# A nanobody against a Veronia rhodanese domain-containing protein

The surface covered by the nanobody combined a leucine-rich helical patch with neighbouring loops, placing nonpolar side chains and exposed backbone among several aspartates. It belonged to a rhodanese domain-containing protein from Veronia, of which the sequence below may be a single domain.

Target sequence: MLLTSNEIVEKAKVRIKEVDAQDFLLNMDKYVVIDVREKNELDDGYIDGSVHIPRGTLEMNILKLLSDTLKVTNIEHQPIMLYCRTGARSALSADALQGMGFKEVYSLAGGFKKWQELDYPTVSKK

Starting nanobody: EVQLQESGGGLVQAGGSLRLSCAASGSISDIRRMGWYRQAPGKQREVVAVITDNGITAYVDSVKGRFTISRDNAKNTVYLQMNSLKPEDTAVYYCNVALGGRALIYEWGKGTLVTVSS

The two are predicted to dock like this:
Amino acid sequence: MLLTSNEIVEKAKVRIKEVDAQDFLLNMDKYVVIDVREKNELDDGYIDGSVHIPRGTLEMNILKLLSDTLKVTNIEHQPIMLYCRTGARSALSADALQGMGFKEVYSLAGGFKKWQELDYPTVSKK
Amino acid sequence: EVQLQESGGGLVQAGGSLRLSCAASGSISDIRRMGWYRQAPGKQREVVAVITDNGITAYVDSVKGRFTISRDNAKNTVYLQMNSLKPEDTAVYYCNVALGGRALIYEWGKGTLVTVSS
Repeated sequence: MLLTSNEIVEKAKVRIKEVDAQDFLLNMDKYVVIDVREKNELDDGYIDGSVHIPRGTLEMNILKLLSDTLKVTNIEHQPIMLYCRTGARSALSADALQGMGFKEVYSLAGGFKKWQELDYPTVSKK
Repeated sequence: EVQLQESGGGLVQAGGSLRLSCAASGSISDIRRMGWYRQAPGKQREVVAVITDNGITAYVDSVKGRFTISRDNAKNTVYLQMNSLKPEDTAVYYCNVALGGRALIYEWGKGTLVTVSS
């Protein structure tokens, strides 16, 4: 019997930690912030300070980002905030990274859509 | 390069008020977010309040209704009005700014001590 996308997302949400937009805004400096949307979705803007890694390449690129690009020293315990448009892809992404052994992985509840609704800081692609 | 200068700390009785200020200077063309953090002895630094460049504020629950963050963009200065102070508010208070860019760059002040006596 096949599971629906909603069923998979809800199972992931039970295993992962979600953070609402206000708590994230308050604590932004703690996180490496990763936008897992597809490249064309950034045309409508993205969260200020985020790094873009599309969902499909996340697992392959996350250690290189943290060690090589950002020079994080305690990678396993580095807080990571993942977001997508509404929180579904980022919940699945957080579940995948927890399976890799990351200890501080979070998904932004309501995603970029909620962030925009609250008029929180974004960057536009021109 | 950004320099941050906190002021306004000191000793105050419980129930009293203080106003902290933090002036940013130097290469400050793109301050996206300003904030106040505090660190009590033996504890981790914790966020107190933040304010965005478009005026959105957020507060940790323990200070809501008592503390108010504001900013003067012309002076690149952030303020923290602290009312109804309690002994548990005793800490070194740090100013923080986030500068725009791909990954936000955070700059920290040196801190100002607030001591609330009973």

All structures and binding outcomes here were computer predictions, not measurements. Residues are numbered sequentially along each chain, not by an antibody scheme. Every mutation was made in the nanobody, and each mutant was compared with the template, the best design up to that point.

At the start, nanobody R33 hydrogen-bonded to the backbone of target L25 and L26, while nanobody V47, V50 and A58 gathered around that same L26. CDR2 lay along the target's D119–P121 loop. Nanobody R32 and L104 met target D48, and nanobody Y37 and Y106 met target D29.

## The helical patch and its neighbours

The first mutant, R33→Y with A58→V and Y59→F, left predicted binding essentially unchanged, and the template was kept. Y33 traded arginine's backbone hydrogen bonds for contact with target L25, M28 and P121, and V58 reached target Q22 and L25 as well as L26. Nanobody Y37 lost its hold on target D29, so gains and losses may have cancelled.

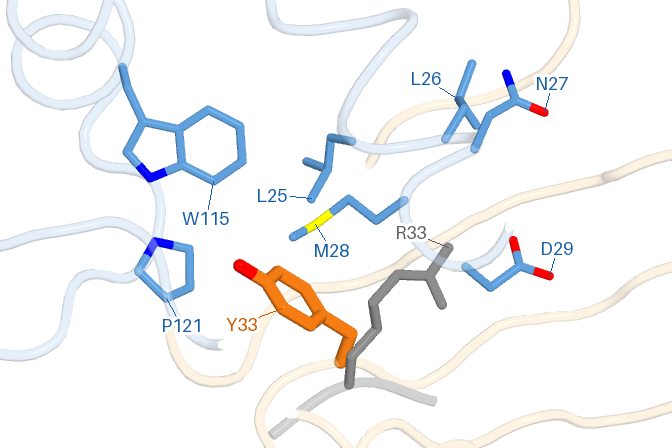
R33→Y near target L25, L26, M28 and P121, with the old side chain gray, the new one orange and target residues blue. These views use one predicted model apiece and draw its polar contacts as dashes; some don't hold up in repeat predictions, and the text doesn't count them.

With N54→L and Y106→E, the modelled interface deteriorated sharply. Leucine could not replace asparagine's hydrogen bond to the backbone of target D119, and nanobody R33 lost its bonds to the helix. E106 stayed against target D29, where like charges may have repelled.

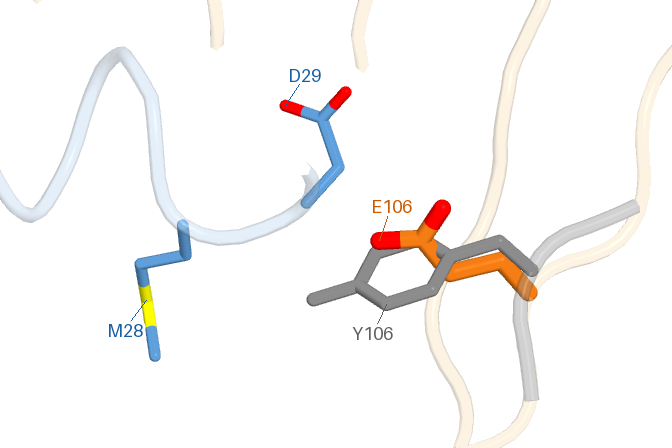
Y106→E beside target M28 and D29.

Pairing R32→Y with Y106→F made little difference to predicted binding, and neither was retained. Y32 gave up the salt bridge to target D48 but still rested against it and reached target P121, while F106 added target M28. The salt bridge appeared dispensable in this setting.

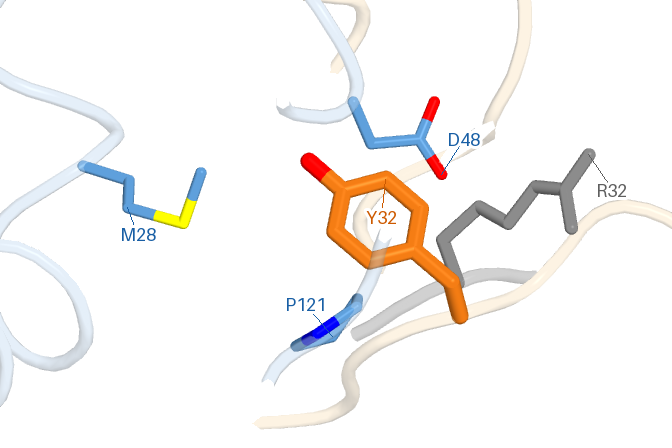
R32→Y among target M28, D48 and P121.

R33→T and A58→G greatly reduced predicted binding. The nanobody could not be placed reliably, so there were no new contacts to interpret. Both mutations shortened side chains that had met the helix at target L26, plausibly removing support there.

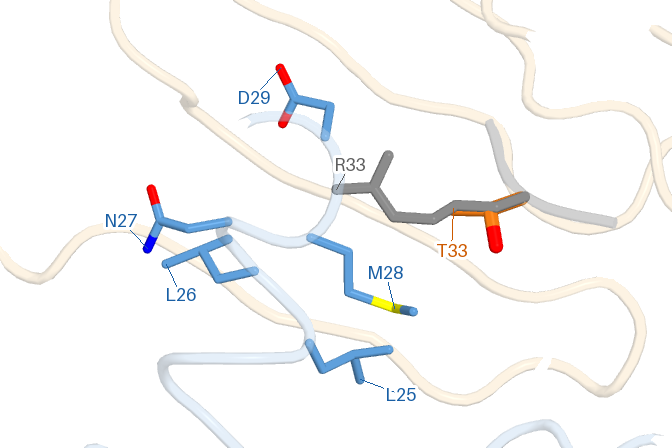
R33→T laid onto the template's pose, with target L25 through D29.

## The loops around target D48 and D119

Predicted binding was reduced by L104→I with Y106→F. I104 kept target G49 but lost D48, and F106 again lay against target M28 and D29. New hydrogen bonds from nanobody R32 and G101 did not compensate. Since F106 had been tolerated in another mutant, isoleucine's branching close to the backbone was the likelier problem, though it was not tested alone.

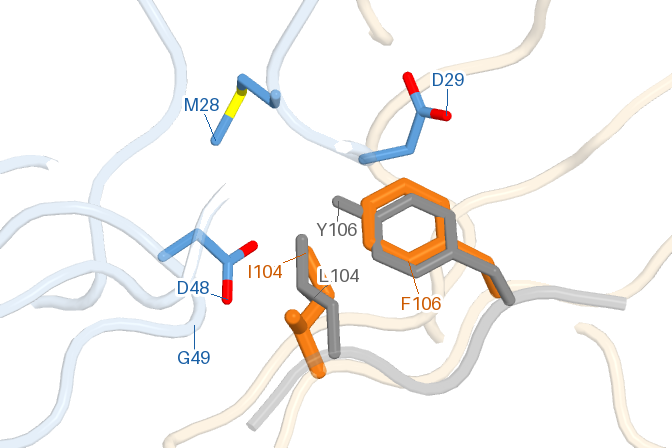
L104→I and Y106→F with target M28, D29, D48 and G49.

The combination A58→Y, Y59→T and L104→W caused a large deterioration of the modelled interface. The nanobody shifted, with Y58 meeting target L25, Y120 and P121 instead of L26, although W104 remained at target D48 and G49. Nanobody R33 and V50 also lost target L26, and nanobody N54 lost its backbone bond. Tyrosine may have been too large for the space alanine had occupied.

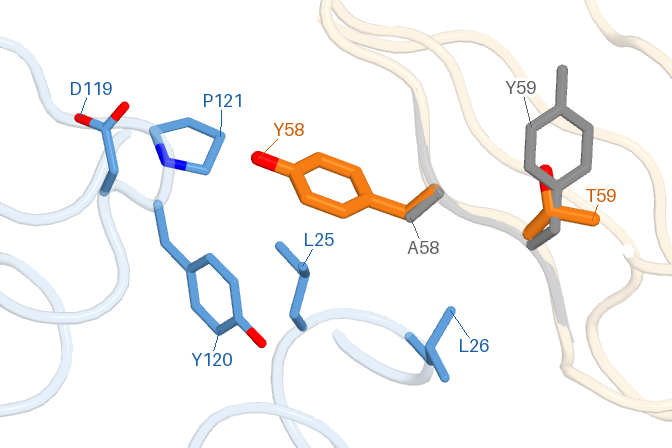
A58→Y and Y59→T near target L25, L26, Y120 and P121, with the old nanobody laid onto the new pose.

After N54→G and I56→R, predicted binding was about the same, so the template stood. Glycine gave up the hydrogen bond to the backbone of target D119, but R56 formed a salt bridge with that aspartate while staying against target Y120. One polar interaction may have stood in for the other.

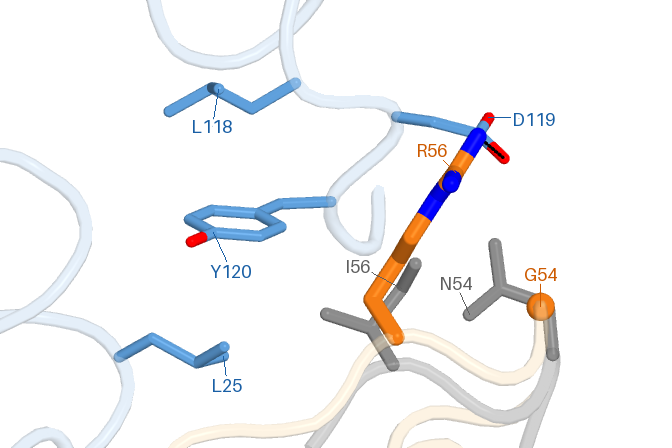
N54→G and I56→R beside target L118, D119 and Y120.

With R32→F and G100→S, predicted binding improved, and this mutant became the template. F32 lost the salt bridge but settled against target M28, D48 and P121. S100 hydrogen-bonded to target D48, where glycine had made no lasting contact. A ring against methionine and proline, with a small hydroxyl serving the aspartate, plausibly outweighed the loss of nanobody R33's bond to target L26. The contributions of the two mutations were not separated.

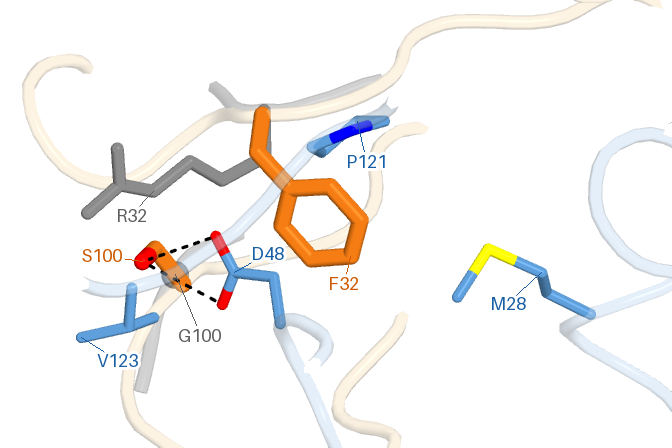
R32→F and G100→S with target M28, D48, P121 and V123.

## CDR3 and CDR2 across the site

The modelled interface improved with G101→Q, A103→P and Y106→W, and all three were carried into the template. Q101 formed a main-chain hydrogen bond with the backbone of target G49. P103 lay against target V51 and L70, whereas alanine had only grazed G49. W106 covered target M28 and D29, giving up the bond that tyrosine had made to the D29 backbone in the preceding template.

Nanobody R102 also gained target Y46, nanobody V50 gained target L25, and nanobody R33 recovered its bond to target L26. Proline may have steadied CDR3 while it and tryptophan buried more nonpolar surface, but the credit belonged to the set.

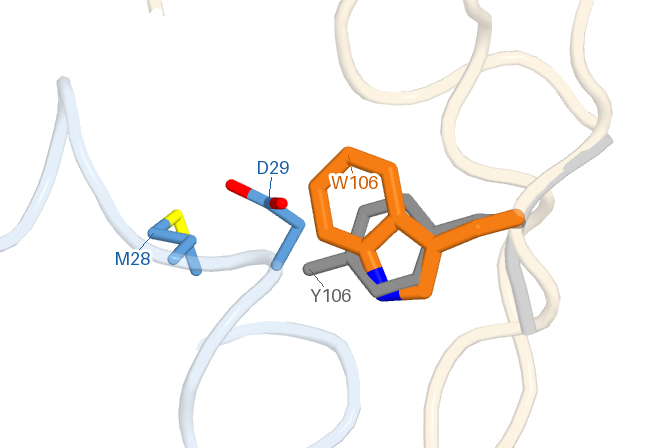
Y106→W beside target M28 and D29.

A58→R with S100→Q reduced predicted binding severely. Q100 still touched target D48 but lacked serine's hydrogen bond, and R58 reached only the target residues that alanine already met, Q22 and L26. Nanobody V50 lost target L25 and nanobody L104 lost target D48, suggesting that the longer side chains disturbed their neighbours.

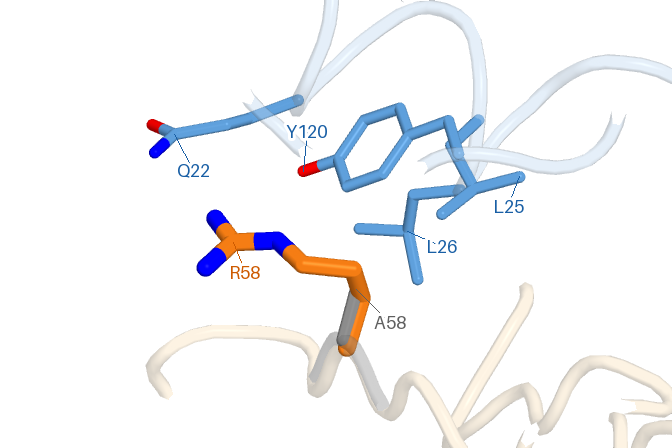
A58→R near target Q22, L25, L26 and Y120.

For the mutant carrying N54→M, S100→R and L104→N, predicted binding was reduced. M54 lost asparagine's contacts with target D119 and P121. N104 left target D48 and G49 and merely brushed target Y31, V32 and L70, while nanobody R102 lost target Y46, G49 and S50. R100 did form a salt bridge with target D48, but charge pairing apparently could not make up for the looser fit.

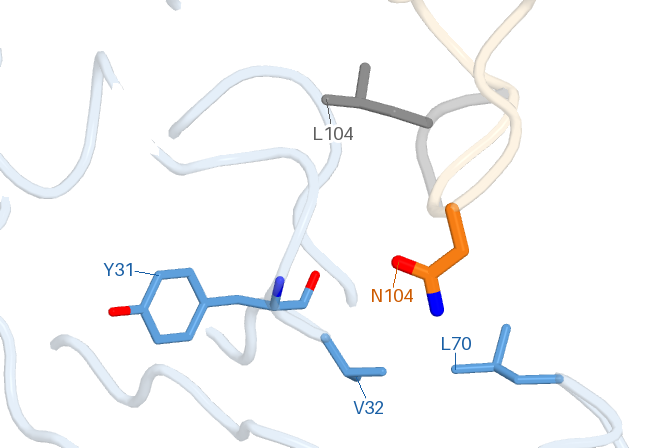
L104→N near target Y31, V32 and L70, with the old nanobody laid onto the new pose.

Under I56→W and Q101→E, the modelled interface deteriorated markedly. W56 kept target Y120 and hydrogen-bonded to the backbone of target D119, but E101 lost the main-chain bond to target G49. A carboxylate near target D48 may have pushed this part of CDR3 away, although tryptophan's bulk could also have contributed.

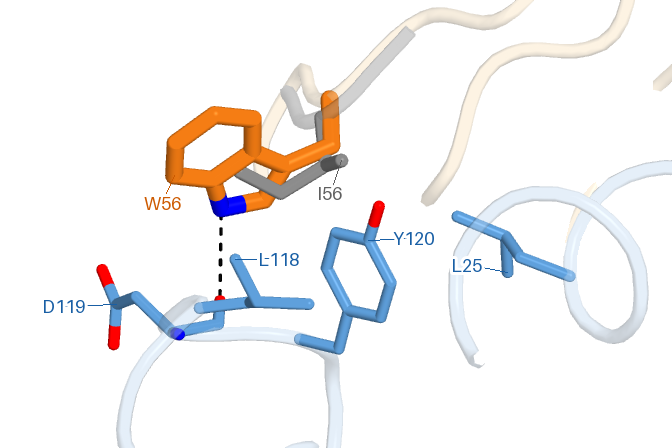
I56→W near target L25, D119 and Y120.

T52→F, N54→H and P103→T together brought a large reduction in predicted binding. F52 added target M28 to threonine's contacts with L25 and P121, but H54 lost the bond to target D119, and T103 lost proline's close fit against target V51 and L70. Losses in both CDR2 and CDR3 seemed to outweigh the added ring and a new salt bridge from nanobody R33 to target D29.

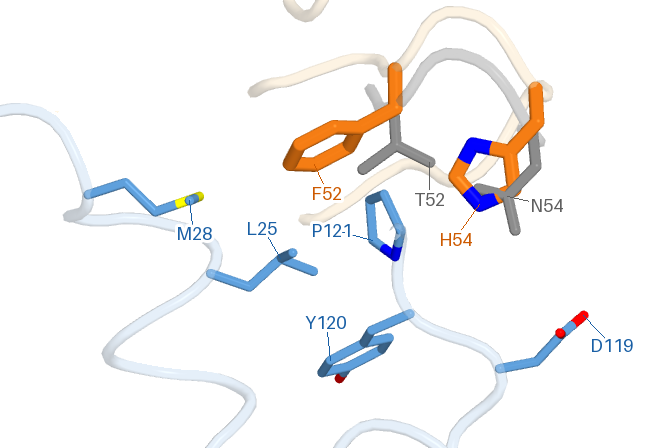
T52→F and N54→H with target L25, M28, D119 and P121.

## CDR1 and CDR2 over target L25, L26 and M28

Predicted binding fell steeply with F32→R and V50→E. No dependable pose emerged. Arginine at position 32 had been compatible with a defined pose in the starting design, so suspicion fell mainly on E50, which put a charge where valine had met target L25 and L26.

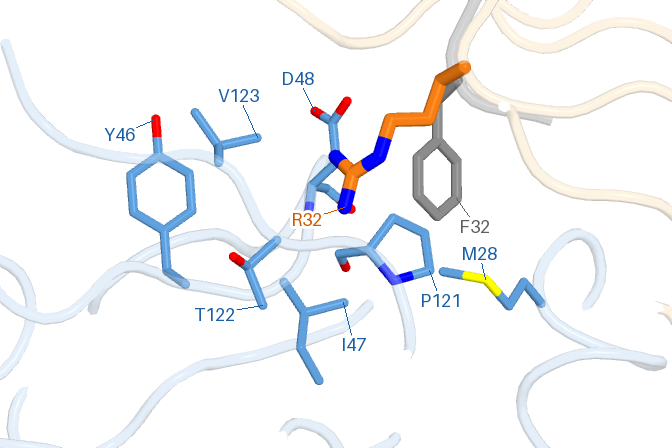
F32→R laid onto the template's pose, near target M28, D48 and P121.

The mutant combining V50→E, T52→I and Y59→F showed greatly reduced predicted binding. It too could not be positioned with confidence. Its sharing E50 with the previous mutant strengthened the inference that a carboxylate was costly to bury against the target's leucines, without isolating that effect.

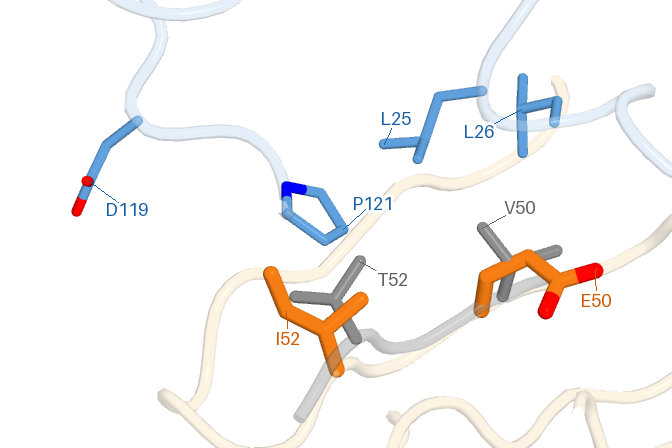
V50→E and T52→I with target L25, L26, D119 and P121.

F32→L and Y59→E left predicted binding roughly level, and the template was retained. L32 kept target D48 and P121 but no longer reached M28. E59, like the tyrosine before it, only skimmed the helix. Leucine thus seemed an adequate substitute at position 32, and a charge seemed tolerable at the peripheral position 59.

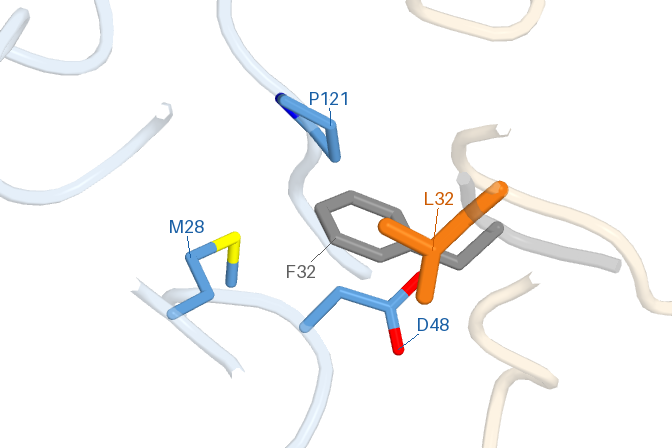
F32→L among target M28, D48 and P121.

When F32→L came with V50→T and Y59→F, the modelled interface deteriorated. L32 made the same contacts as in the previous mutant, and F59 remained peripheral. T50, however, lost target L25 and scarcely met L26, and nanobody R33 and T52 also lost their hold on target L25. Threonine resembles valine with a hydroxyl in place of a methyl, so the result suggested that even modest polarity was unwelcome there.

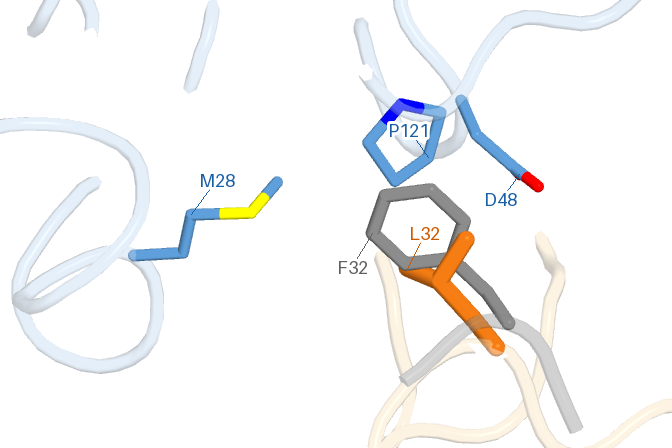
F32→L with target M28, D48 and P121.

R33→Y with Y59→P strongly reduced predicted binding. Y33 preserved the hydrogen bonds to the backbone of target L25 and L26 and lay against L25 and M28, while P59 hardly met the target. Nanobody Y37 lost its bond to target D29, but that had also happened in the earlier Y33 mutant without a net penalty, so the contacts did not explain the drop. Proline may have strained the strand at the end of CDR2, or Y33 may have suited this template less well.

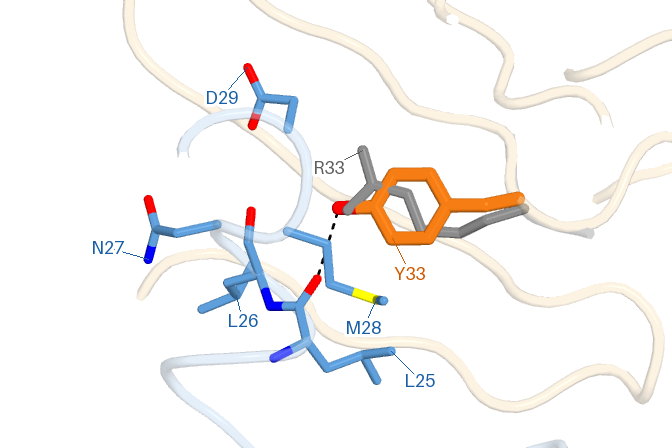
R33→Y beside target L25 through D29.

## The whole interface

The best design overall carried R32→F, G100→S, G101→Q, A103→P and Y106→W. Its predicted binding was improved over the starting nanobody, and its interface was modelled with confidence.

Final nanobody: EVQLQESGGGLVQAGGSLRLSCAASGSISDIFRMGWYRQAPGKQREVVAVITDNGITAYVDSVKGRFTISRDNAKNTVYLQMNSLKPEDTAVYYCNVALSQRPLIWEWGKGTLVTVSS

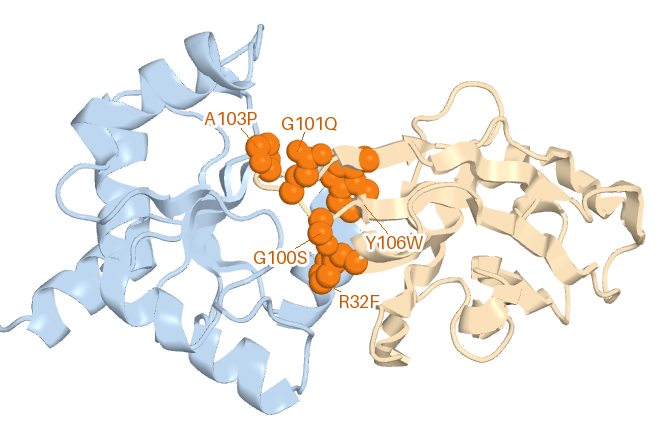
The final complex, with the target pale blue, the nanobody pale orange and side chains that differ from the start as orange spheres.

Over target L25 and L26, the predictions favored compact nonpolar side chains, nanobody V50 and A58, alongside the untested V47 and with R33 bonding to the helix backbone. They favored a hydrophobic residue at nanobody position 32, phenylalanine or leucine, against target P121, and an aromatic ring at position 106 over target M28 and D29. Target D119 appeared to need a polar partner, supplied by nanobody N54 or, in one mutant, R56.

In CDR3, the preferred arrangement had a small hydrogen-bond donor, S100, at target D48, the backbone of Q101 paired with target G49, P103 against target V51 and L70, and L104 beside target D48 and G49. Because mutations came in groups, these assignments remained inferences. The predictions argued against polarity at nanobody position 50, bulky residues at 58, long side chains at 100, acidic residues at 101 or 106 near the target's aspartates, and shortening 33 and 58 together.